# Editing a minibinder against dimethyladenosine transferase

The starting design is a 90-residue minibinder whose three helices and connecting loops lie against dimethyladenosine transferase, or possibly one domain of it.

Target sequence: MSGSGRVVSSSIVVEAPPEVVFAILADPRQHARIDGSGSVRDTVSGPERLSRGATFGVDMKLAGLPYRISNRVVEFEEGRRIAWRHFGGHRWRYELEPEGDGTRVTESFDYSMYAAPQRLLIEALGFPGRNRRGIEETLRTLKVVAEADGREPVREGGS

Starting design: MITIAEAIRELLNVIAEVFGDEDIEVDESAVDEVADELIRLLRRVLRYFERKIDSIPDEDERRAATQAYNKLKAKLKALEELQRRRRRRR

Predicted starting complex, target first:
């Protein structure tokens, strides 16, 4: 039986163009800035800008225990979609859709590929509920950051 | 002779096996500071497995969950004993 309602997601409308939003998501050093989960401490490796197949390392924390993961970008469509995975295969995904003068941003935590031992561990650790709250906070912070970036173009020394 | 940090690493290796044998890199310098919190977290995990294993319909999945449960339980018991010994010396 293929089964899977095991995707936790939420959406927000960001009043900035998709390219502004996507630039934040594609910059791995911005991820700690917008993280709403409280688990992302810092990006410790990776390119200046993500692309398909890029890897980036992230310092994390769970129950006060620091640990490090390596992410790999497995979905990438410029201005539209980016997703990465690390151990276990679950994916973090962002999808961007133009909406009026802005962008509808959907963030998802997708653990639909897991069988019972992995699923029970994910659920016992409280990750689906925690990740729903983290997604909602990340999207709110992303909205603030992207809207500020979209309103303040680079200005150097006047004329 | 096994330390608290080694017991936590063994426990995390069981968790990594559940996810397909990929090791998680852990900063062991902080491990002693968080042992009590990790013990509380993993006790909660074991209670969740206890509540859910019998309701897994697929027999192979139920067996795999039971195996993971038993491995986690054994490692957690070892960690709890080490932590108890450390506290008596303080």
């Amino acid at each position: 039986m293929s089964g899977s309602g095991r995707v936790v997601s939420s959406s927000i409308v960001v009043e900035a163009p998709p390219e502004v939003v996507f630039a934040i998501l594609a910059d791995p050093r911005q991820h700690a800035r917008i993280d709403g989960s409280g688990s992302v401490r810092d990006t410790v490796s990776g390119p200046e800008r993500l692309s398909r197949g890029a890897t980036f390392g992230v310092d994390m924390k769970l129950a006060g225990l620091p640990y490090r993961i390596s992410n790999r970008v497995v979905e990438f469509e410029e201005g539209r979609r980016i997703a990465w995975r690390h151990f276990g295969g679950h994916r973090w995904r962002y999808e961007l859709e133009p909406e009026g003068d802005g962008t509808r941003v959907t963030e998802s935590f997708d653990y639909s590929m897991y069988a019972a031992p992995q699923r029970l561990l994910i659920e016992a650790l409280g990750f689906p509920g925690r990740n729903r709250r983290g997604i909602e906070e990340t999207l709110r912070t992303l909205k603030v950051v992207a809207e500020a970036d979209g309103r303040e173009p680079v200005r150097e020394g006047g004329s | 002779m096994i330390t608290i940090a080694e017991a936590i690493r063994e426990l995390l290796n069981v968790i990594a096996e559940v996810f397909g044998d990929e090791d998680i890199e852990v900063d062991e310098s902080a491990v002693d500071e968080v042992a009590d919190e990790l013990i509380r977290l993993l006790r909660r995990v074991l209670r969740y497995f206890e509540r859910k294993i019998d309701s897994i319909p697929d027999e192979d999945e139920r067996r795999a969950a039971t195996q993971a449960y038993n491995k986690l339980k054994a490692k957690l018991k070892a960690l709890e004993e080490l932590q108890r010994r450390r506290r008596r010396r303080r």

Binder V18 and F19 in helix 1, with L41, V45, Y48 and F49 in helix 2, cover the target helix running from A116 to L125. Binder E61 in helix 3 sits near the start of that helix. The loop after binder helix 1 follows a target strand, where binder E25 and D27 form backbone hydrogen bonds with target R68 and P66.

Every structure and outcome here is a prediction model's view of the interface, with no laboratory measurement behind it. Each step edits the best design so far, called the parent sequence. Edited positions always belong to the binder, and the residues they contact belong to the target.

## Step 1: E to G at position 25, Y to H at position 48, A to K at position 68

Binder E25 pairs its backbone with target R68, Y48 rests on L120, E123 and A124 and hydrogen-bonds to E123, and A68 grazes P117. Were the binder to take on these edits, the predicted result would be a large loss of binding.

The variant cannot be placed reliably, and the parent sequence stays. Glycine may loosen the loop, or lysine may crowd the target helix, but the effects cannot be separated.

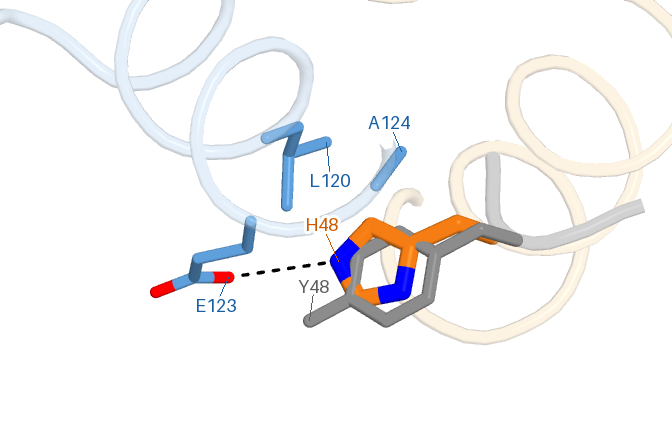
Y to H at position 48 near target L120, E123 and A124, with the old side chain gray, the new one orange and target residues blue. Each close-up shows one of several predicted models, with close polar atoms joined by dashes; the description keeps to bonds found in a majority of the models.

## Step 2: E to R at position 61

This edit reverses the charge of binder E61, which touches target A116 and forms a salt bridge with R119. The computed outcome is a large loss of binding to the target.

No dependable pose emerges, and the edit is dropped. A long, positive side chain probably repels target R119.

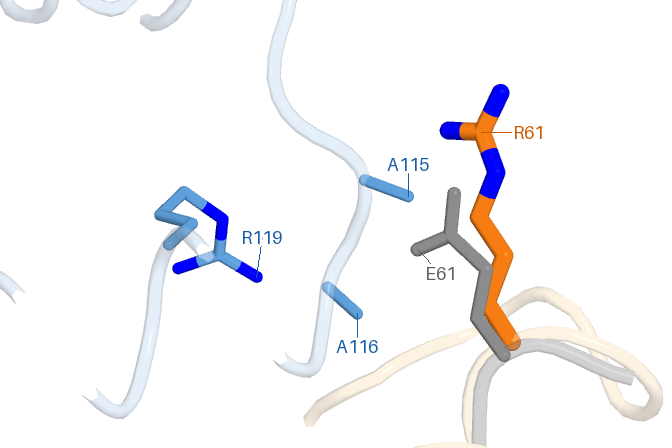
E to R at position 61, with target A115, A116 and R119.

## Step 3: V to G at position 18, E to D at position 25, Y to K at position 48

Binder V18 lies against target P117, Q118 and L121, E25 pairs with R68, and Y48 covers L120, E123 and A124. These edits leave the modelled hold on the target far looser than that of the parent sequence.

The placement is uncertain, and no edit is kept. Removing the valine side chain and the aromatic ring could weaken packing on both stretches of the target helix.

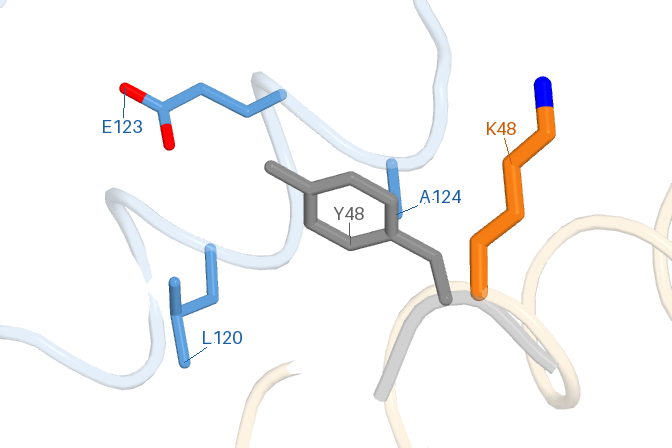
Y to K at position 48, with target L120, E123 and A124.

## Step 4: Y to H at position 48, I to V at position 56, E to Q at position 61

Binder Y48 hydrogen-bonds to target E123, while I56 and E61 touch A116 and E61 also bridges to R119. The binder with these edits is predicted to outbind the parent sequence, and it becomes the new parent.

H48 and V56 preserve their predecessors' contacts. Q61 gives up the salt bridge but adds packing on A115 and a hydrogen bond to the A116 backbone, and binder L12 now reaches target L65. The gain may reflect a closer fit, though no single edit can claim it. Histidine at 48 is evidently tolerated here, which shifts suspicion for step 1 toward the other edits.

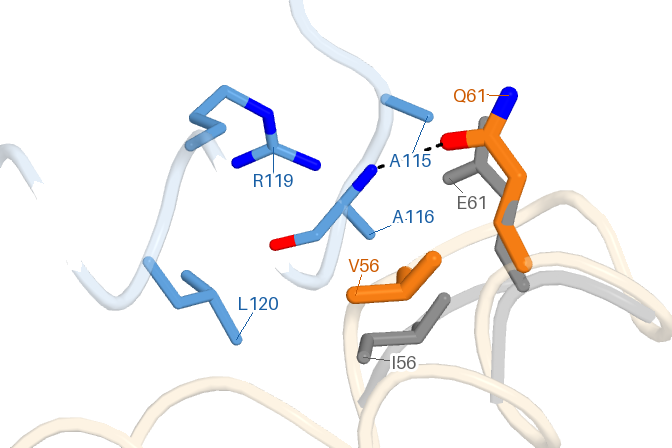
E to Q at position 61 and I to V at position 56, with target A115, A116, R119 and L120.

## Step 5: F to Y at position 19, V to P at position 45, A to T at position 65

Binder F19 nestles among target F87, G88, Y114, Q118, L121, I122 and L125. In the other helices, V45 touches A124, and A65 touches A116 and P117. Applied together, the edits yield a far looser predicted binder.

Y19 makes hydrogen bonds to the target backbone but leaves F87 and L125. P45 contacts A124 and L125, T65 keeps only P117, and binder V26 and D27 lose their packing on the target strand. Proline may distort helix 2, and a hydroxyl may suit the largely nonpolar pocket poorly. The parent sequence is retained.

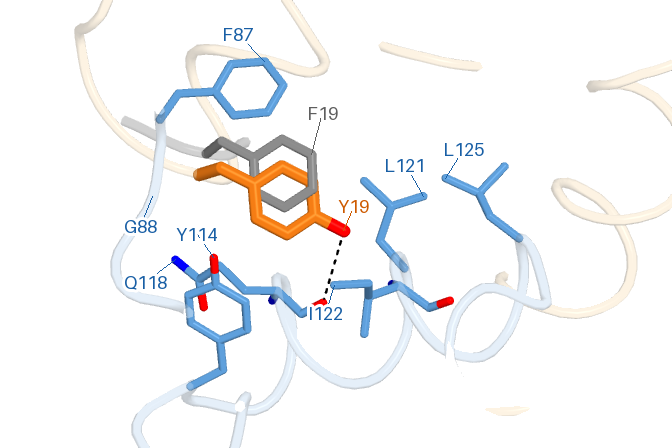
F to Y at position 19, with target F87, G88, Y114, Q118, L121, I122 and L125.

## Step 6: V to F at position 26

This edit enlarges binder V26, a loop residue resting on target L65. It seems from the prediction that phenylalanine, placed in the parent sequence, is favorable to binding.

F26 keeps L65 and extends to Y67, while binder L41 gains contact with target A63. The ring probably covers nonpolar strand surface beyond valine's reach. This variant becomes the parent sequence.

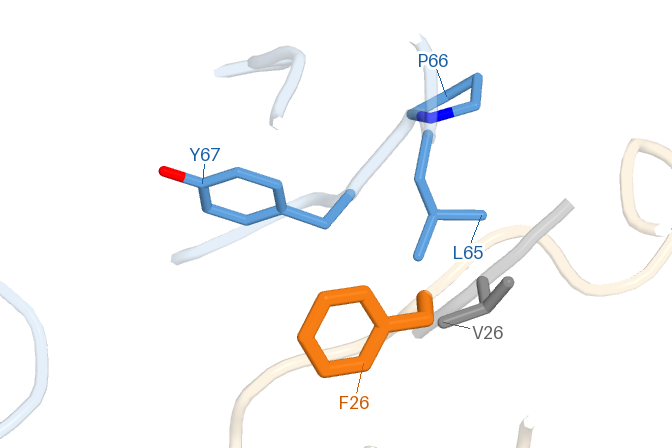
V to F at position 26, with target L65, P66 and Y67.

## Step 7: L to W at position 12, D to E at position 21, Q to E at position 61

Binder L12 touches target L65, loop residue D21 meets F87 and the G88 backbone, and Q61 meets A115 and A116. Were the binder to take on these edits, the expected result would be essentially no change in binding.

W12 spreads onto L62 and Y67, and E21 and E61 add salt bridges to R85 and R119. The contacts do not explain why these additions bring no gain. The parent sequence stays.

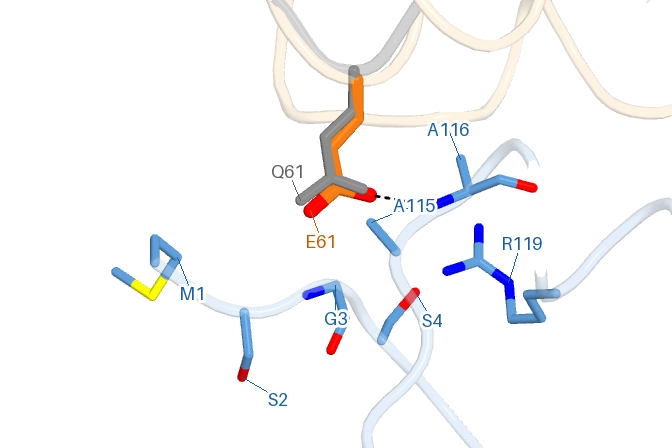
Q to E at position 61, with target M1, S2, G3, S4, A115, A116 and R119.

## Step 8: Q to E at position 61

Here the only change is to binder Q61, which lies on target A115 and A116 and hydrogen-bonds to the A116 backbone. The predicted outcome is no real change in binding, so glutamine stays.

E61 retains the hydrogen bond and bridges to R119, but packs less on A116. The attraction may be offset by the cost of stripping water from the charges. This also suggests that glutamine alone does not account for step 4.

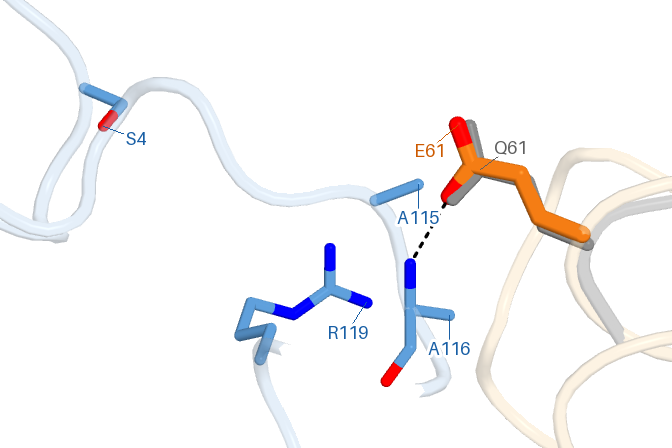
Q to E at position 61, with target S4, A115, A116 and R119.

## Step 9: V to K at position 18

Lysine replaces binder V18, which sits against target P117, Q118 and L121 and hydrogen-bonds through its backbone to Q118. The edit leaves the computed hold on the target looser.

K18 only brushes Q118. Binder F19 loses I122 and L125, and L12 loses L65, although I15 picks up L121. A long, charged side chain apparently cannot replace compact nonpolar packing here, and valine is kept.

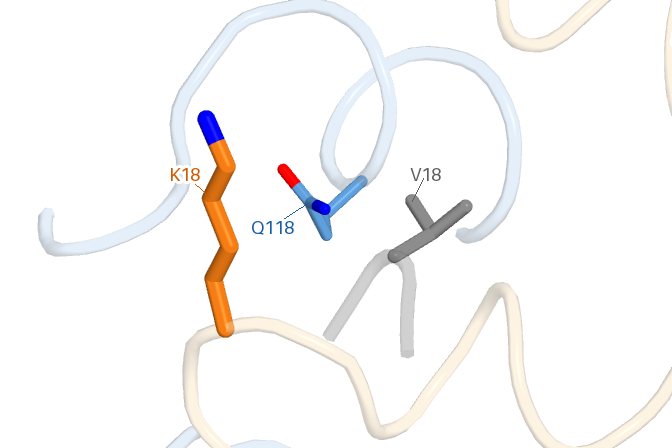
V to K at position 18 near target Q118, with the old binder laid onto the new pose.

## Step 10: D to V at position 27, V to W at position 45, A to K at position 65

Binder D27 pairs its backbone with target P66, V45 lies on L121 and A124, and A65 lightly touches P117 and L120. The binder with these edits is predicted to fall far short of the parent sequence.

No trustworthy arrangement is found, and all the edits are discarded. Tryptophan and lysine may be too large for sites so close to the target helix, though the loop edit could also contribute.

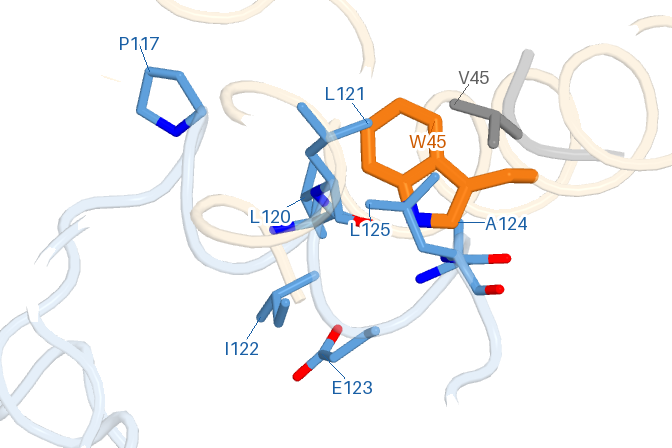
V to W at position 45, with the variant laid onto the earlier design's pose beside target P117 and L120 through L125.

## Step 11: D to E at position 21, H to Y at position 48, Q to E at position 61

Binder D21 meets target F87 and G88, H48 meets L120, E123 and A124, and Q61 meets A115 and A116. Applied to this binder, the edits yield predicted binding about equivalent to that of the parent sequence, which stays.

Each new residue repeats the old contacts, although some packing shifts elsewhere. Either ring at position 48 appears able to cover the helix and hydrogen-bond to E123.

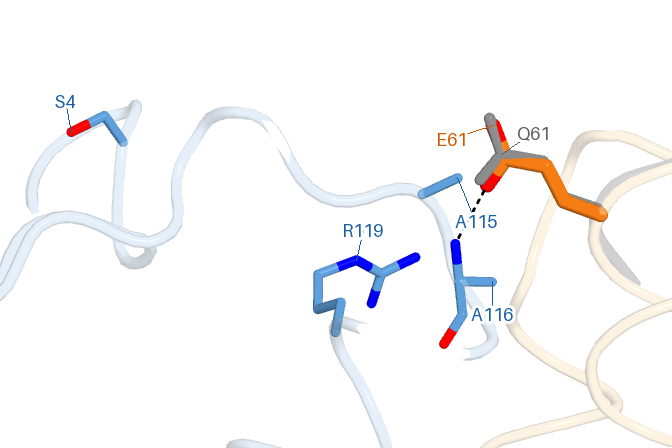
Q to E at position 61, with target S4, A115, A116 and R119.

## Step 12: I to V at position 8

This edit shortens binder I8, a helix 1 residue with no consistent target contact. It seems to be inconsequential for modelled binding.

V8 also stays clear of the target, and the binder's fold presumably tolerates the missing methyl group. Isoleucine is retained.

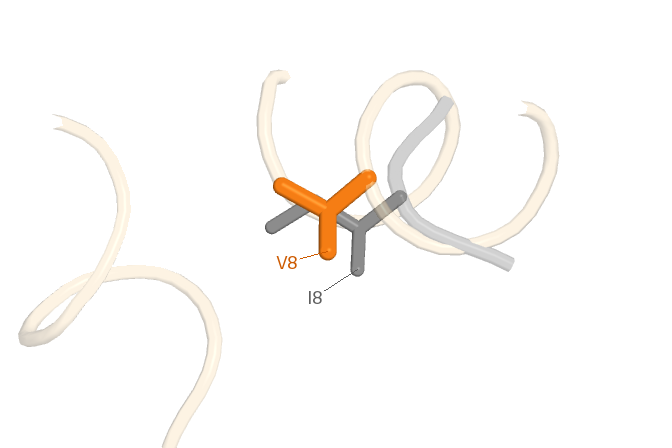
I to V at position 8, with no target residue close enough to be drawn.

## Step 13: F to L at position 19, V to G at position 34, E to D at position 37

Binder F19 fills the pocket between target F87 and the target helix. In helix 2, V34 touches G64 and L65, and E37 touches A63. Were the binder to take on these edits, the predicted result would be a loss of binding.

L19 reaches only F87 and L121, while G34 and D37 make no lasting contact. Shrinking these side chains together probably leaves gaps at both patches. The parent sequence stays.

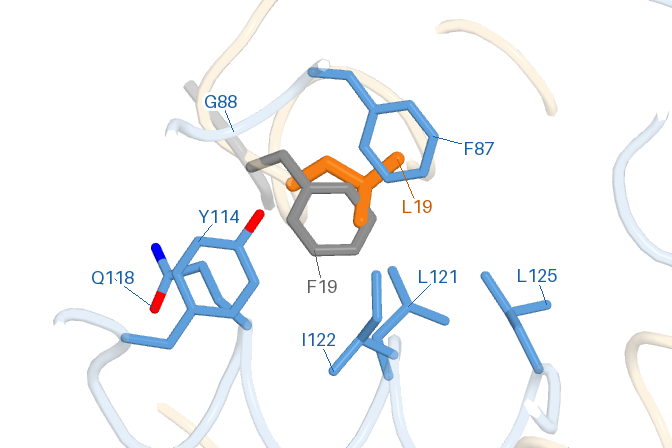
F to L at position 19, with target F87, G88, Y114, Q118, L121, I122 and L125.

## Step 14: L to W at position 12, D to E at position 21, L to Q at position 38

Binder L12 rests on target L65, D21 meets F87 and G88, and L38 in helix 2 has no regular target partner. The computed outcome is no real change in binding, and no edit is carried forward.

W12 again adds L62 and Y67, and E21 bridges to R85. Q38 touches L65 and hydrogen-bonds to the backbone of L62 and A63, while binder I24 loses F87. As in step 7, the added contacts do not account for the result.

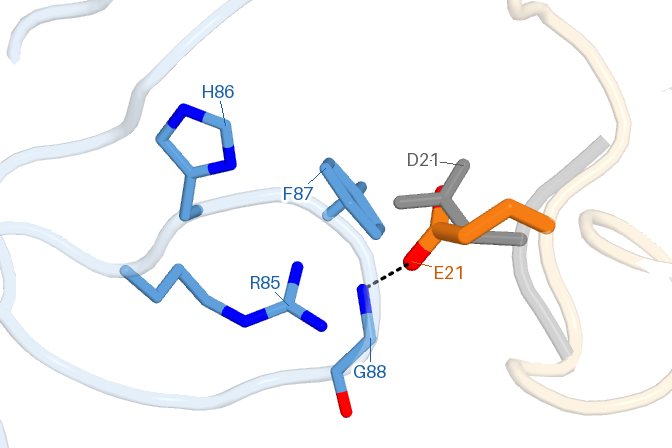
D to E at position 21, with target R85, H86, F87 and G88.

## Step 15: E to D at position 25, V to A at position 34, Q to E at position 61

Binder E25 pairs with target R68, V34 touches G64 and L65, and Q61 lies on A115 and A116. These edits leave the predicted hold on the target much as it was, so the parent sequence stays.

D25 preserves the backbone pairing, A34 keeps L65, and E61 bridges to R119. Since aspartate is tolerated at 25 here, the loss in step 3 more likely arises at position 18 or 48.

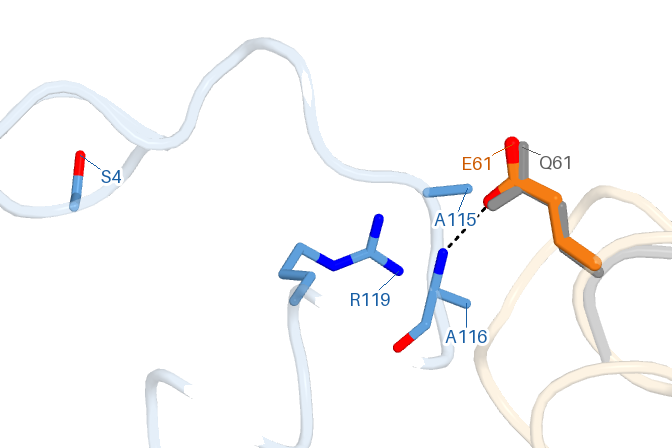
Q to E at position 61, with target S4, A115, A116 and R119.

## The resulting design

The best design comes from step 6. It carries V to F at position 26, Y to H at position 48, I to V at position 56 and E to Q at position 61. Its interface is modelled with confidence, and it is predicted to bind far better than the starting design.

Final sequence: MITIAEAIRELLNVIAEVFGDEDIEFDESAVDEVADELIRLLRRVLRHFERKIDSVPDEDQRRAATQAYNKLKAKLKALEELQRRRRRRR

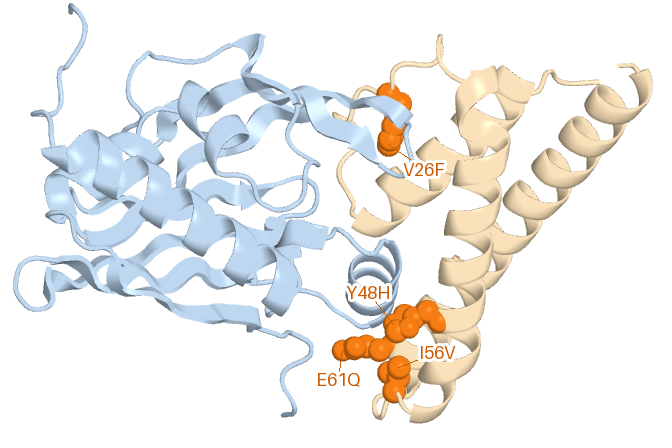
The whole final complex, with the target pale blue, the binder pale orange and side chains that differ from the start as orange spheres.

## What this target wants from a binder

The predictions favor close nonpolar packing on the target helix: compact valines at binder positions 18 and 45, and phenylalanine at 19 in the pocket beside target F87. Along the target strand, they favor backbone pairing through binder positions 25 and 27 and an aromatic ring at 26 over target L65 and Y67, the only gain traced to a single edit.

Binder position 48 accepts histidine or tyrosine as a partner for target E123, and position 61 accepts glutamine or glutamate. Extra salt bridges and tryptophan at 12 bring no clear predicted benefit.

The clearest things to avoid are lysine at binder position 18 and arginine at 61. Glycine at contact sites, proline or tryptophan at 45, and replacements for F19 also accompany predicted losses, but only alongside other edits, so their individual effects remain uncertain.